User: The target is a hemerythrin domain-containing protein from Chitinophagaceae. Where does this 71-residue minibinder sit on it?

Target sequence: MNEEKKPIKRSKELTPLSKEHHEGLLFGWKIKQGLKNGTDHALIARYIQWFWDNDLQMHFRKEEAILAPHLSGGNEWVQRMFADHAAIKVLVEQCAKTIDENSFIKLADAVHDHIRFEERILFPYAEKEIPAETLAAMFEELNKIDKKATWEDEFWMRK

Starting binder: MYKLTEEQKEIFYELAAYSMGYENKELAEFRINFLEKLDKEDIKSFLEFVPSPDENEKAKEKLKKLLKALN

In silico complex, binder last:
Amino acid sequence: MNEEKKPIKRSKELTPLSKEHHEGLLFGWKIKQGLKNGTDHALIARYIQWFWDNDLQMHFRKEEAILAPHLSGGNEWVQRMFADHAAIKVLVEQCAKTIDENSFIKLADAVHDHIRFEERILFPYAEKEIPAETLAAMFEELNKIDKKATWEDEFWMRK
Amino acid sequence: MYKLTEEQKEIFYELAAYSMGYENKELAEFRINFLEKLDKEDIKSFLEFVPSPDENEKAKEKLKKLLKALN
């Protein structure tokens, strides 16, 4: 008998990270759209490096520096978070090196699966484990407005 | 440009909550603006990739309903 998953109720304090997860899901979709549209692989590789440099790397650093210290380092889900972050970094490097469809798909899938894990498993665990006043303090740090670079070439729109 | 109906937006909000923990209506409106820049084919591909409701039969049913409405 399958357990029915309920809609996720995200605490206000973690919504800054969940907003960034939407951009991560768009990233994966944009890669696959580029491949579907016949976009030059060099352009997709530059987009991947740009997103890592300007979005994804900082997102991972926030989770590692702000969220993880309030959770047990021995917890399997915290360990998976760090493992996934390391694996994704390697995949970004591989995309820059091989500049091919297979590496792009692997990265897109890894980012997608990682975000689902955090939204469905890690964040609910964190919301239960972390005291309310600590979550509120984390929110202050996570909710600071970052100036974000922009990416101009919407290759995912060009068929 | 495809404009989602209110019913379609509600289905999207619920699908997003199954995959992204995303229930904030204000944030959902920003994301709807992105979808409404796409043609129907690309909206369908996005919905099949991003919400990813494989673990919930009700979510799968709602995704199918939304995809059918986009045909």

Reply: It covers a helical face bearing target His22, Leu25, Trp29, His112 and Arg116, and reaches the target loops around Ile8 and Met157. All structures and binding effects here are computed, not measured.

User: What happens with Tyr18→Ile and Asn56→His in the binder?

Reply: This mutant is computed to be unfavorable. Both new residues hydrogen-bond to target Arg120, but Tyr18's packing against target Lys6 and Pro7 disappears, as does Asn56's bond to the target Lys5 backbone. The new bonds apparently cannot replace that hold on the loop.

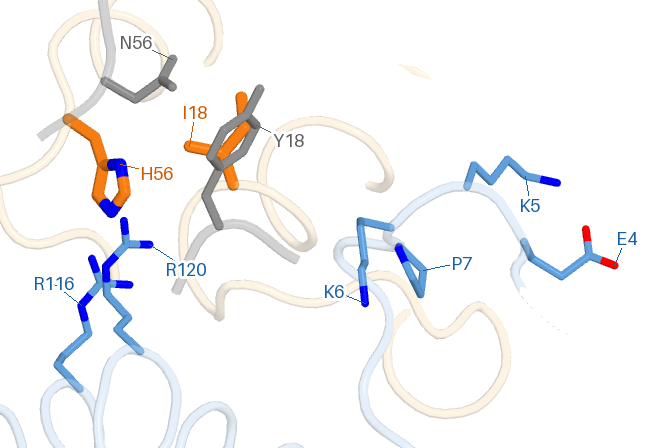
Tyr18→Ile and Asn56→His near target Lys5, Pro7 and Arg120, with old side chains gray, new ones orange and target residues blue. Each close-up shows one of several predicted models, with close polar atoms joined by dashes; the discussion ignores those that don't recur across predictions.

User: What about Phe34→Ile, Ser45→Met and Lys58→Gln?

Reply: Together they are computed to be strongly unfavorable, and no reliable pose emerges. Originally, Phe34 rests on target Leu26 and Trp29, Ser45 hydrogen-bonds to target Trp29 and Gln33, and Lys58 pairs with target Glu4. Disturbing any of these could be responsible.

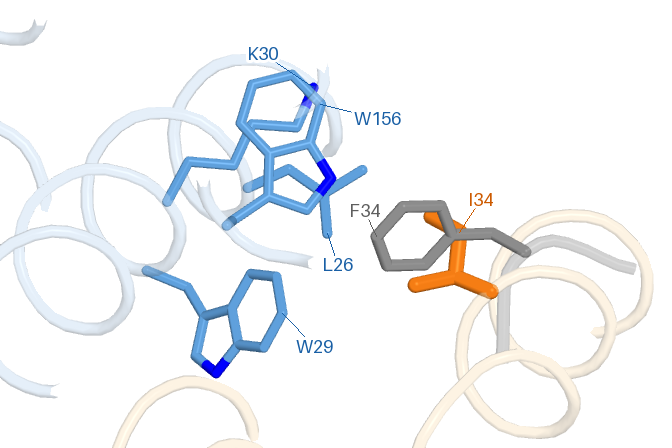
Phe34→Ile beside target Leu26 and Trp29.

User: And Gly21→Val, Phe49→Ala and Asn56→Trp?

Reply: These too are computed to be strongly unfavorable, leaving the binder's placement uncertain. Alanine removes a ring lying against target Gly28, Trp29, Lys32 and His112. That is a plausible cost, though the two bulkier loop residues may contribute.

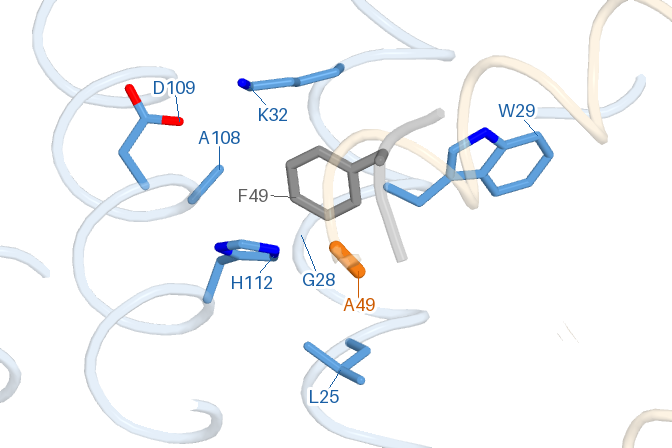
Phe49→Ala, laid onto the earlier pose, near target Trp29, Lys32 and His112.

User: How do Ser45→Tyr and Ser52→Trp fare?

Reply: The pair is computed to be highly unfavorable, with no dependable pose. Ser45 normally bonds to target Trp29 and Gln33, and Ser52 to target Arg116. Large rings may not fit where these small polar residues sit.

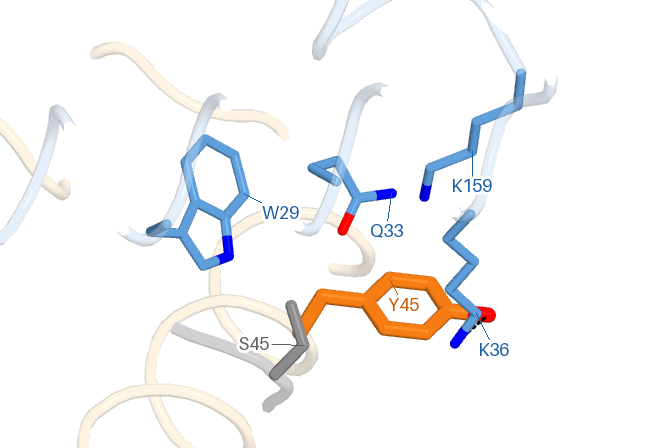
Ser45→Tyr beside target Trp29 and Gln33.

User: What do Leu27→Ile and Phe49→Trp do?

Reply: They are computed to be favorable, giving the best design so far. On helix 3, Trp49 keeps phenylalanine's contacts, reaches target Ala108 and hydrogen-bonds to the target Leu25 backbone, which a phenyl ring cannot do. On helix 2, Ile27 touches target His22 as well as Lys19. Either substitution could supply the gain.

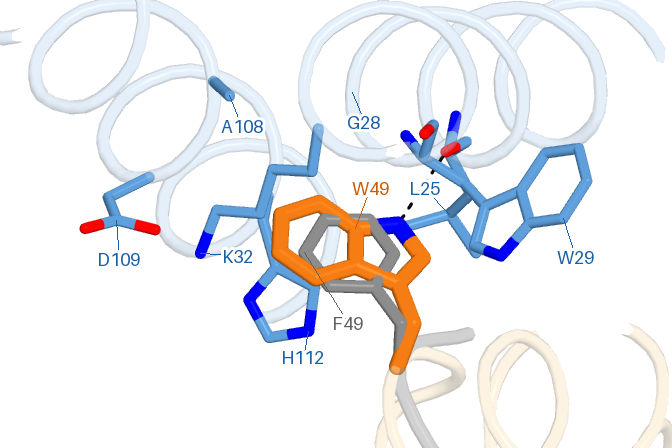
Phe49→Trp among target Leu25, Trp29, Ala108 and His112.

User: Building on that, what about Ala17→Ile and Leu38→Val?

Reply: The effect is computed to be roughly neutral, so neither is kept. Ile17 gains packing against target Pro7, while the shorter Val38 retains target Trp29 but loses Met157. Gains and losses may cancel.

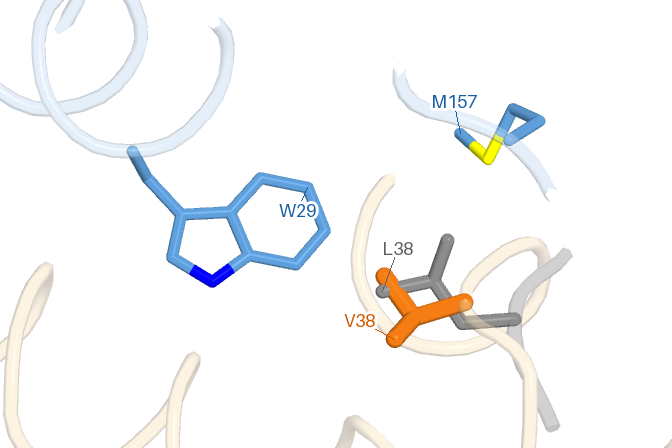
Leu38→Val near target Trp29 and Met157.

User: And Glu26→Lys with Lys37→Ala?

Reply: This combination is computed to be unfavorable. Glu26 only grazes target Lys19, but lysine loses that contact, perhaps through charge repulsion. Position 37 stays marginal against target Met157, and binder Arg31 loses its bond to target His22.

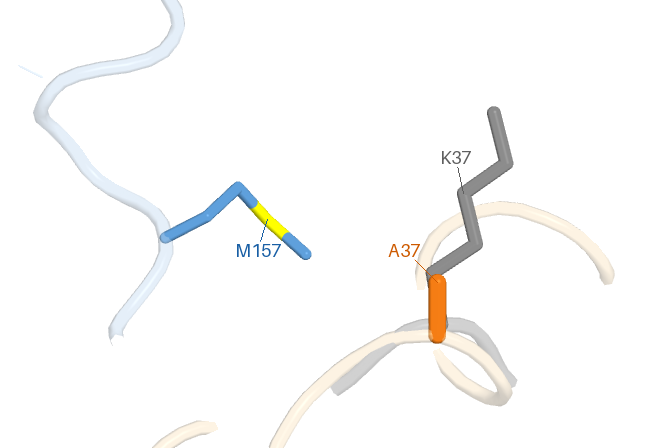
Lys37→Ala beside target Met157.

User: What comes of Lys37→Leu and Pro53→Glu?

Reply: The mutant is computed to be strongly unfavorable. The contacts do not explain it: Leu37 gains packing against target Met157, and Glu53 a backbone hydrogen bond to target Arg116. Losing proline might loosen the binder's loop.

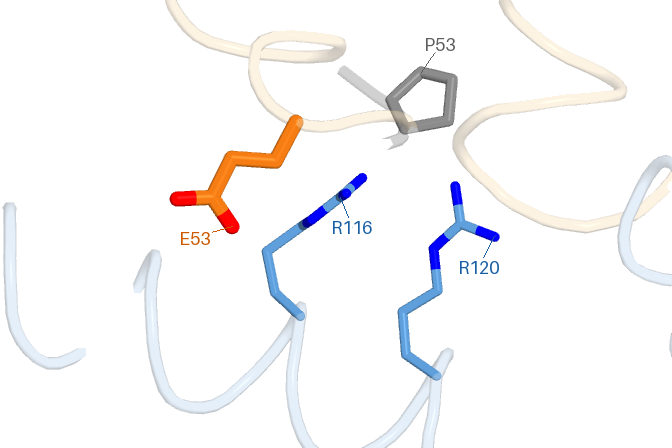
Pro53→Glu near target Arg116 and Arg120.

User: How about Glu23→Tyr, Phe30→Leu and Glu55→Asp?

Reply: Computed to be strongly favorable, all three carry forward. Binder Glu23 has no stable contact, whereas Tyr23 pairs backbone to backbone with target Ile8. Leu30 settles against target His22, where phenylalanine only brushes target Glu23. Asp55 trades glutamate's contact with target Lys5 for salt bridges to target Arg116 and Arg120. Their contributions cannot be separated.

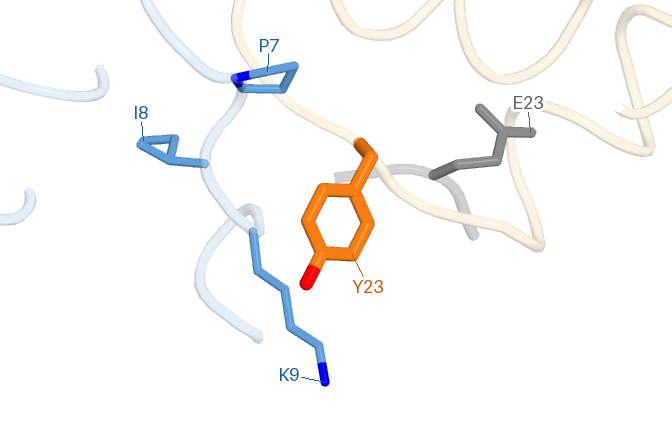
Glu23→Tyr beside target Pro7, Ile8 and Lys9.

User: What follows from Ile27→Leu and Asp42→Phe?

Reply: They are computed to be unfavorable. Leu27 keeps the same partners. Phe42 lies against target Trp29, Gln33 and Lys159, but gives up aspartate's hydrogen bond to target Gln33 and salt bridges to Lys36 and Arg158. This basic patch probably prefers an acid.

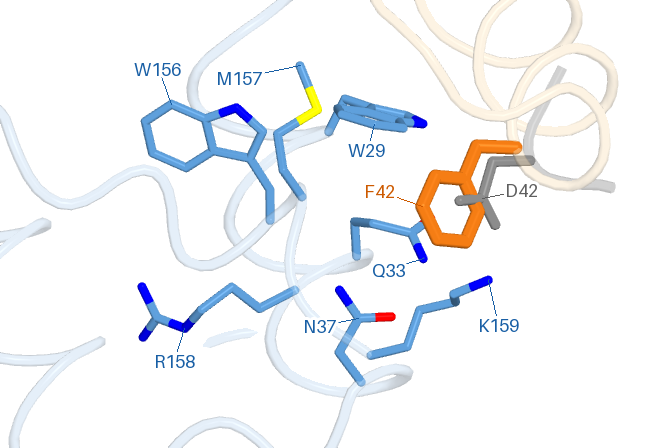
Asp42→Phe near target Trp29, Gln33, Arg158 and Lys159.

User: And Glu26→Ile with Asp55→His?

Reply: That pair is computed to be very unfavorable. Glu26 by now forms a salt bridge with target Lys19, which isoleucine cannot keep, and His55 only skims target Arg116 and Arg120. Losing charge pairing at both sites is the likely cause.

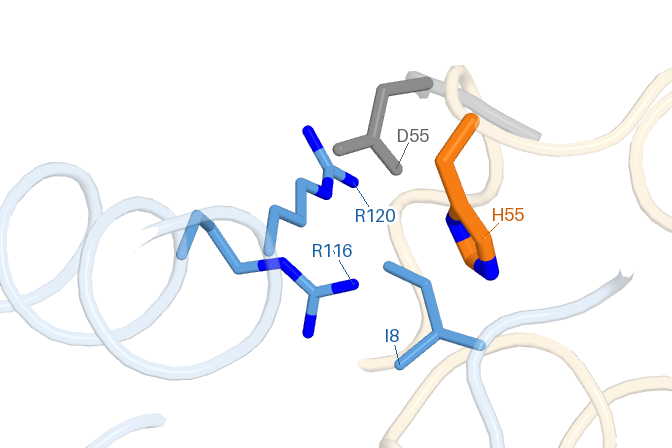
Asp55→His near target Arg116 and Arg120, with the old binder laid onto the new pose.

User: What about Phe46→Val and Trp49→Phe?

Reply: Against the best design so far, this is computed to be unfavorable. Val46 keeps target Trp29 but loses Leu26, while Phe49 gives up target Ala108 and the bond to the Leu25 backbone. Helix 3 may fill its site less well with both side chains reduced.

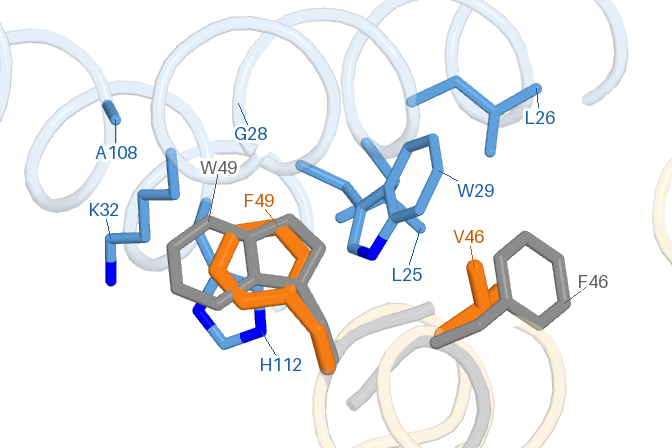
Trp49→Phe and Phe46→Val near target Leu25, Leu26, Trp29 and Ala108.

User: How do Ile27→Tyr and Glu57→Val compare?

Reply: The result is computed to be unfavorable. Tyr27 hydrogen-bonds to target His22 but abandons isoleucine's packing against target Ser18 and Lys19, and Val57 loses a backbone bond to target Glu4. Binder Gly21 and Tyr22 also lose contacts with target Ile8, suggesting a wider shift.

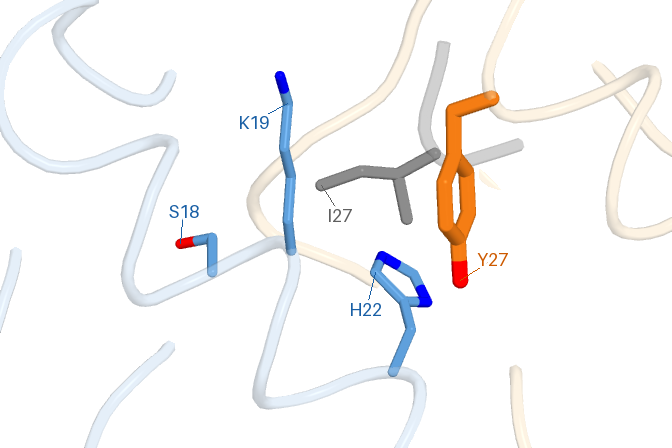
Ile27→Tyr beside target Ser18, Lys19 and His22.

User: And Phe46→Val with Pro51→Phe?

Reply: This mutant is computed to be favorable and becomes the best design so far. Local contacts do not explain why: Val46 again loses target Leu26, and Phe51 loses proline's backbone bond to target Arg116. Gains elsewhere may compensate, as binder Ser19, Met20 and Asp42 add contacts with target Arg116, Leu25 and Trp29, respectively. Valine's acceptance here hints that Trp49→Phe is the costly half of the earlier pair.

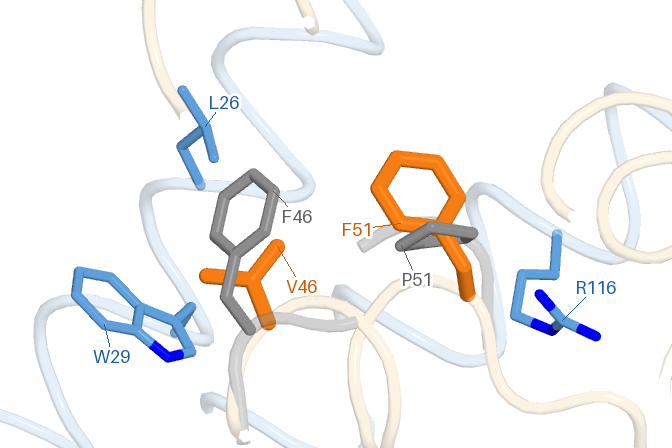
Phe46→Val and Pro51→Phe near target Leu26, Trp29 and Arg116.

User: What do Ser19→Glu and Tyr23→Asp do?

Reply: They are computed to be strongly unfavorable. Glu19 loses serine's hydrogen bonds to target Arg116. Asp23 loses tyrosine's packing along target Pro7, Ile8 and Lys9, plus backbone bonds to Ile8 and Arg10. Simply placing acids near basic residues seems insufficient.

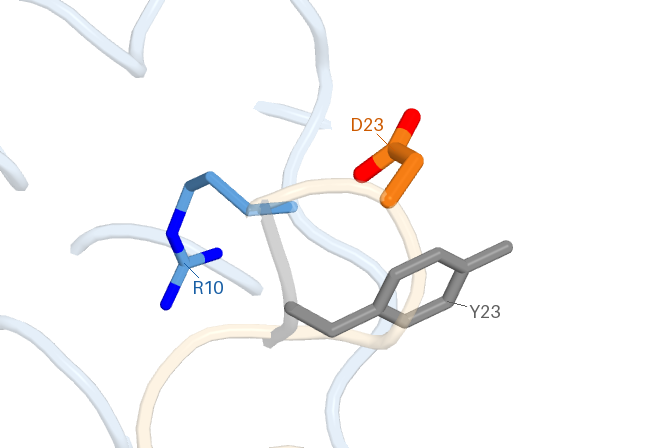
Tyr23→Asp near target Arg10, with the old binder laid onto the new pose.

User: How about Leu30→Arg and Val50→Trp?

Reply: These substitutions are computed to be unfavorable. Arg30 loses leucine's packing against target His22. Trp50 reaches target His22 and Leu26 but leaves Trp29, while binder Ser19 and Met20 let go of target Arg116. The added bulk may displace helix 1.

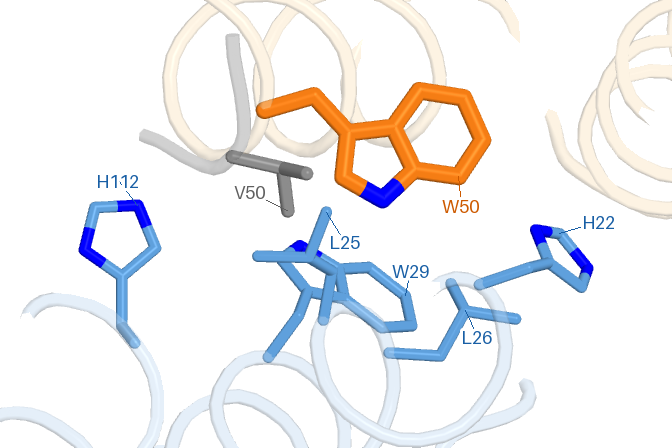
Val50→Trp among target His22, Leu25, Leu26 and Trp29.

User: And Leu30→Phe with Arg31→Phe?

Reply: The change is computed to be unfavorable. Both rings lie against target His22 and Leu26, extending the local packing, but binder Met20 loses target Leu25 and Arg116, and binder Ser19 loses its backbone bond to that arginine. Helix 2 seems to gain at helix 1's expense.

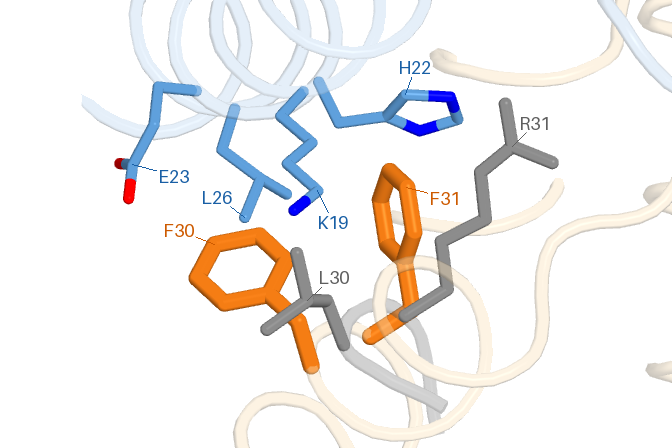
Leu30→Phe and Arg31→Phe near target His22, Glu23 and Leu26.

User: Which design is best overall?

Reply: The one carrying Glu23→Tyr, Leu27→Ile, Phe30→Leu, Phe46→Val, Phe49→Trp, Pro51→Phe and Glu55→Asp. Relative to the start it is computed to be strongly favorable, with a confidently predicted interface.

Final binder: MYKLTEEQKEIFYELAAYSMGYYNKEIAELRINFLEKLDKEDIKSVLEWVFSPDDNEKAKEKLKKLLKALN

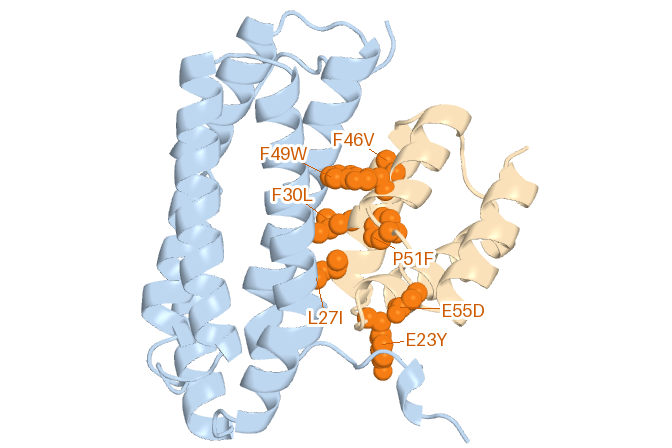
The final complex, with the target pale blue, the binder pale orange and substituted side chains as orange spheres.

User: What does this target want from a binder?

Reply: The predictions favor a hydrophobic center around target Trp29, built from binder Phe34, Leu38, Val46, Val50 and the large ring of Trp49, with small, polar Ser45 supplying a hydrogen bond. Medium aliphatic side chains at binder positions 27 and 30 suit target Lys19 and His22. Binder Gly21 and aromatic Tyr23 pair with the backbone of the target's Ile8 loop, while binder Ser19 and Met20 hold target Arg116.

Around the rim, they favor well-placed acids: binder Glu26 facing target Lys19, binder Asp39 and Asp42 facing target Arg158, and a loop aspartate facing target Arg116 and Arg120. In the final model, binder Asp54 takes that role from Asp55.

They disfavor removing those acids, enlarging the interface serines, shrinking position 49, or adding bulk that costs helix 1 its contacts. Since every mutant combines substitutions, these single-position preferences remain inferences.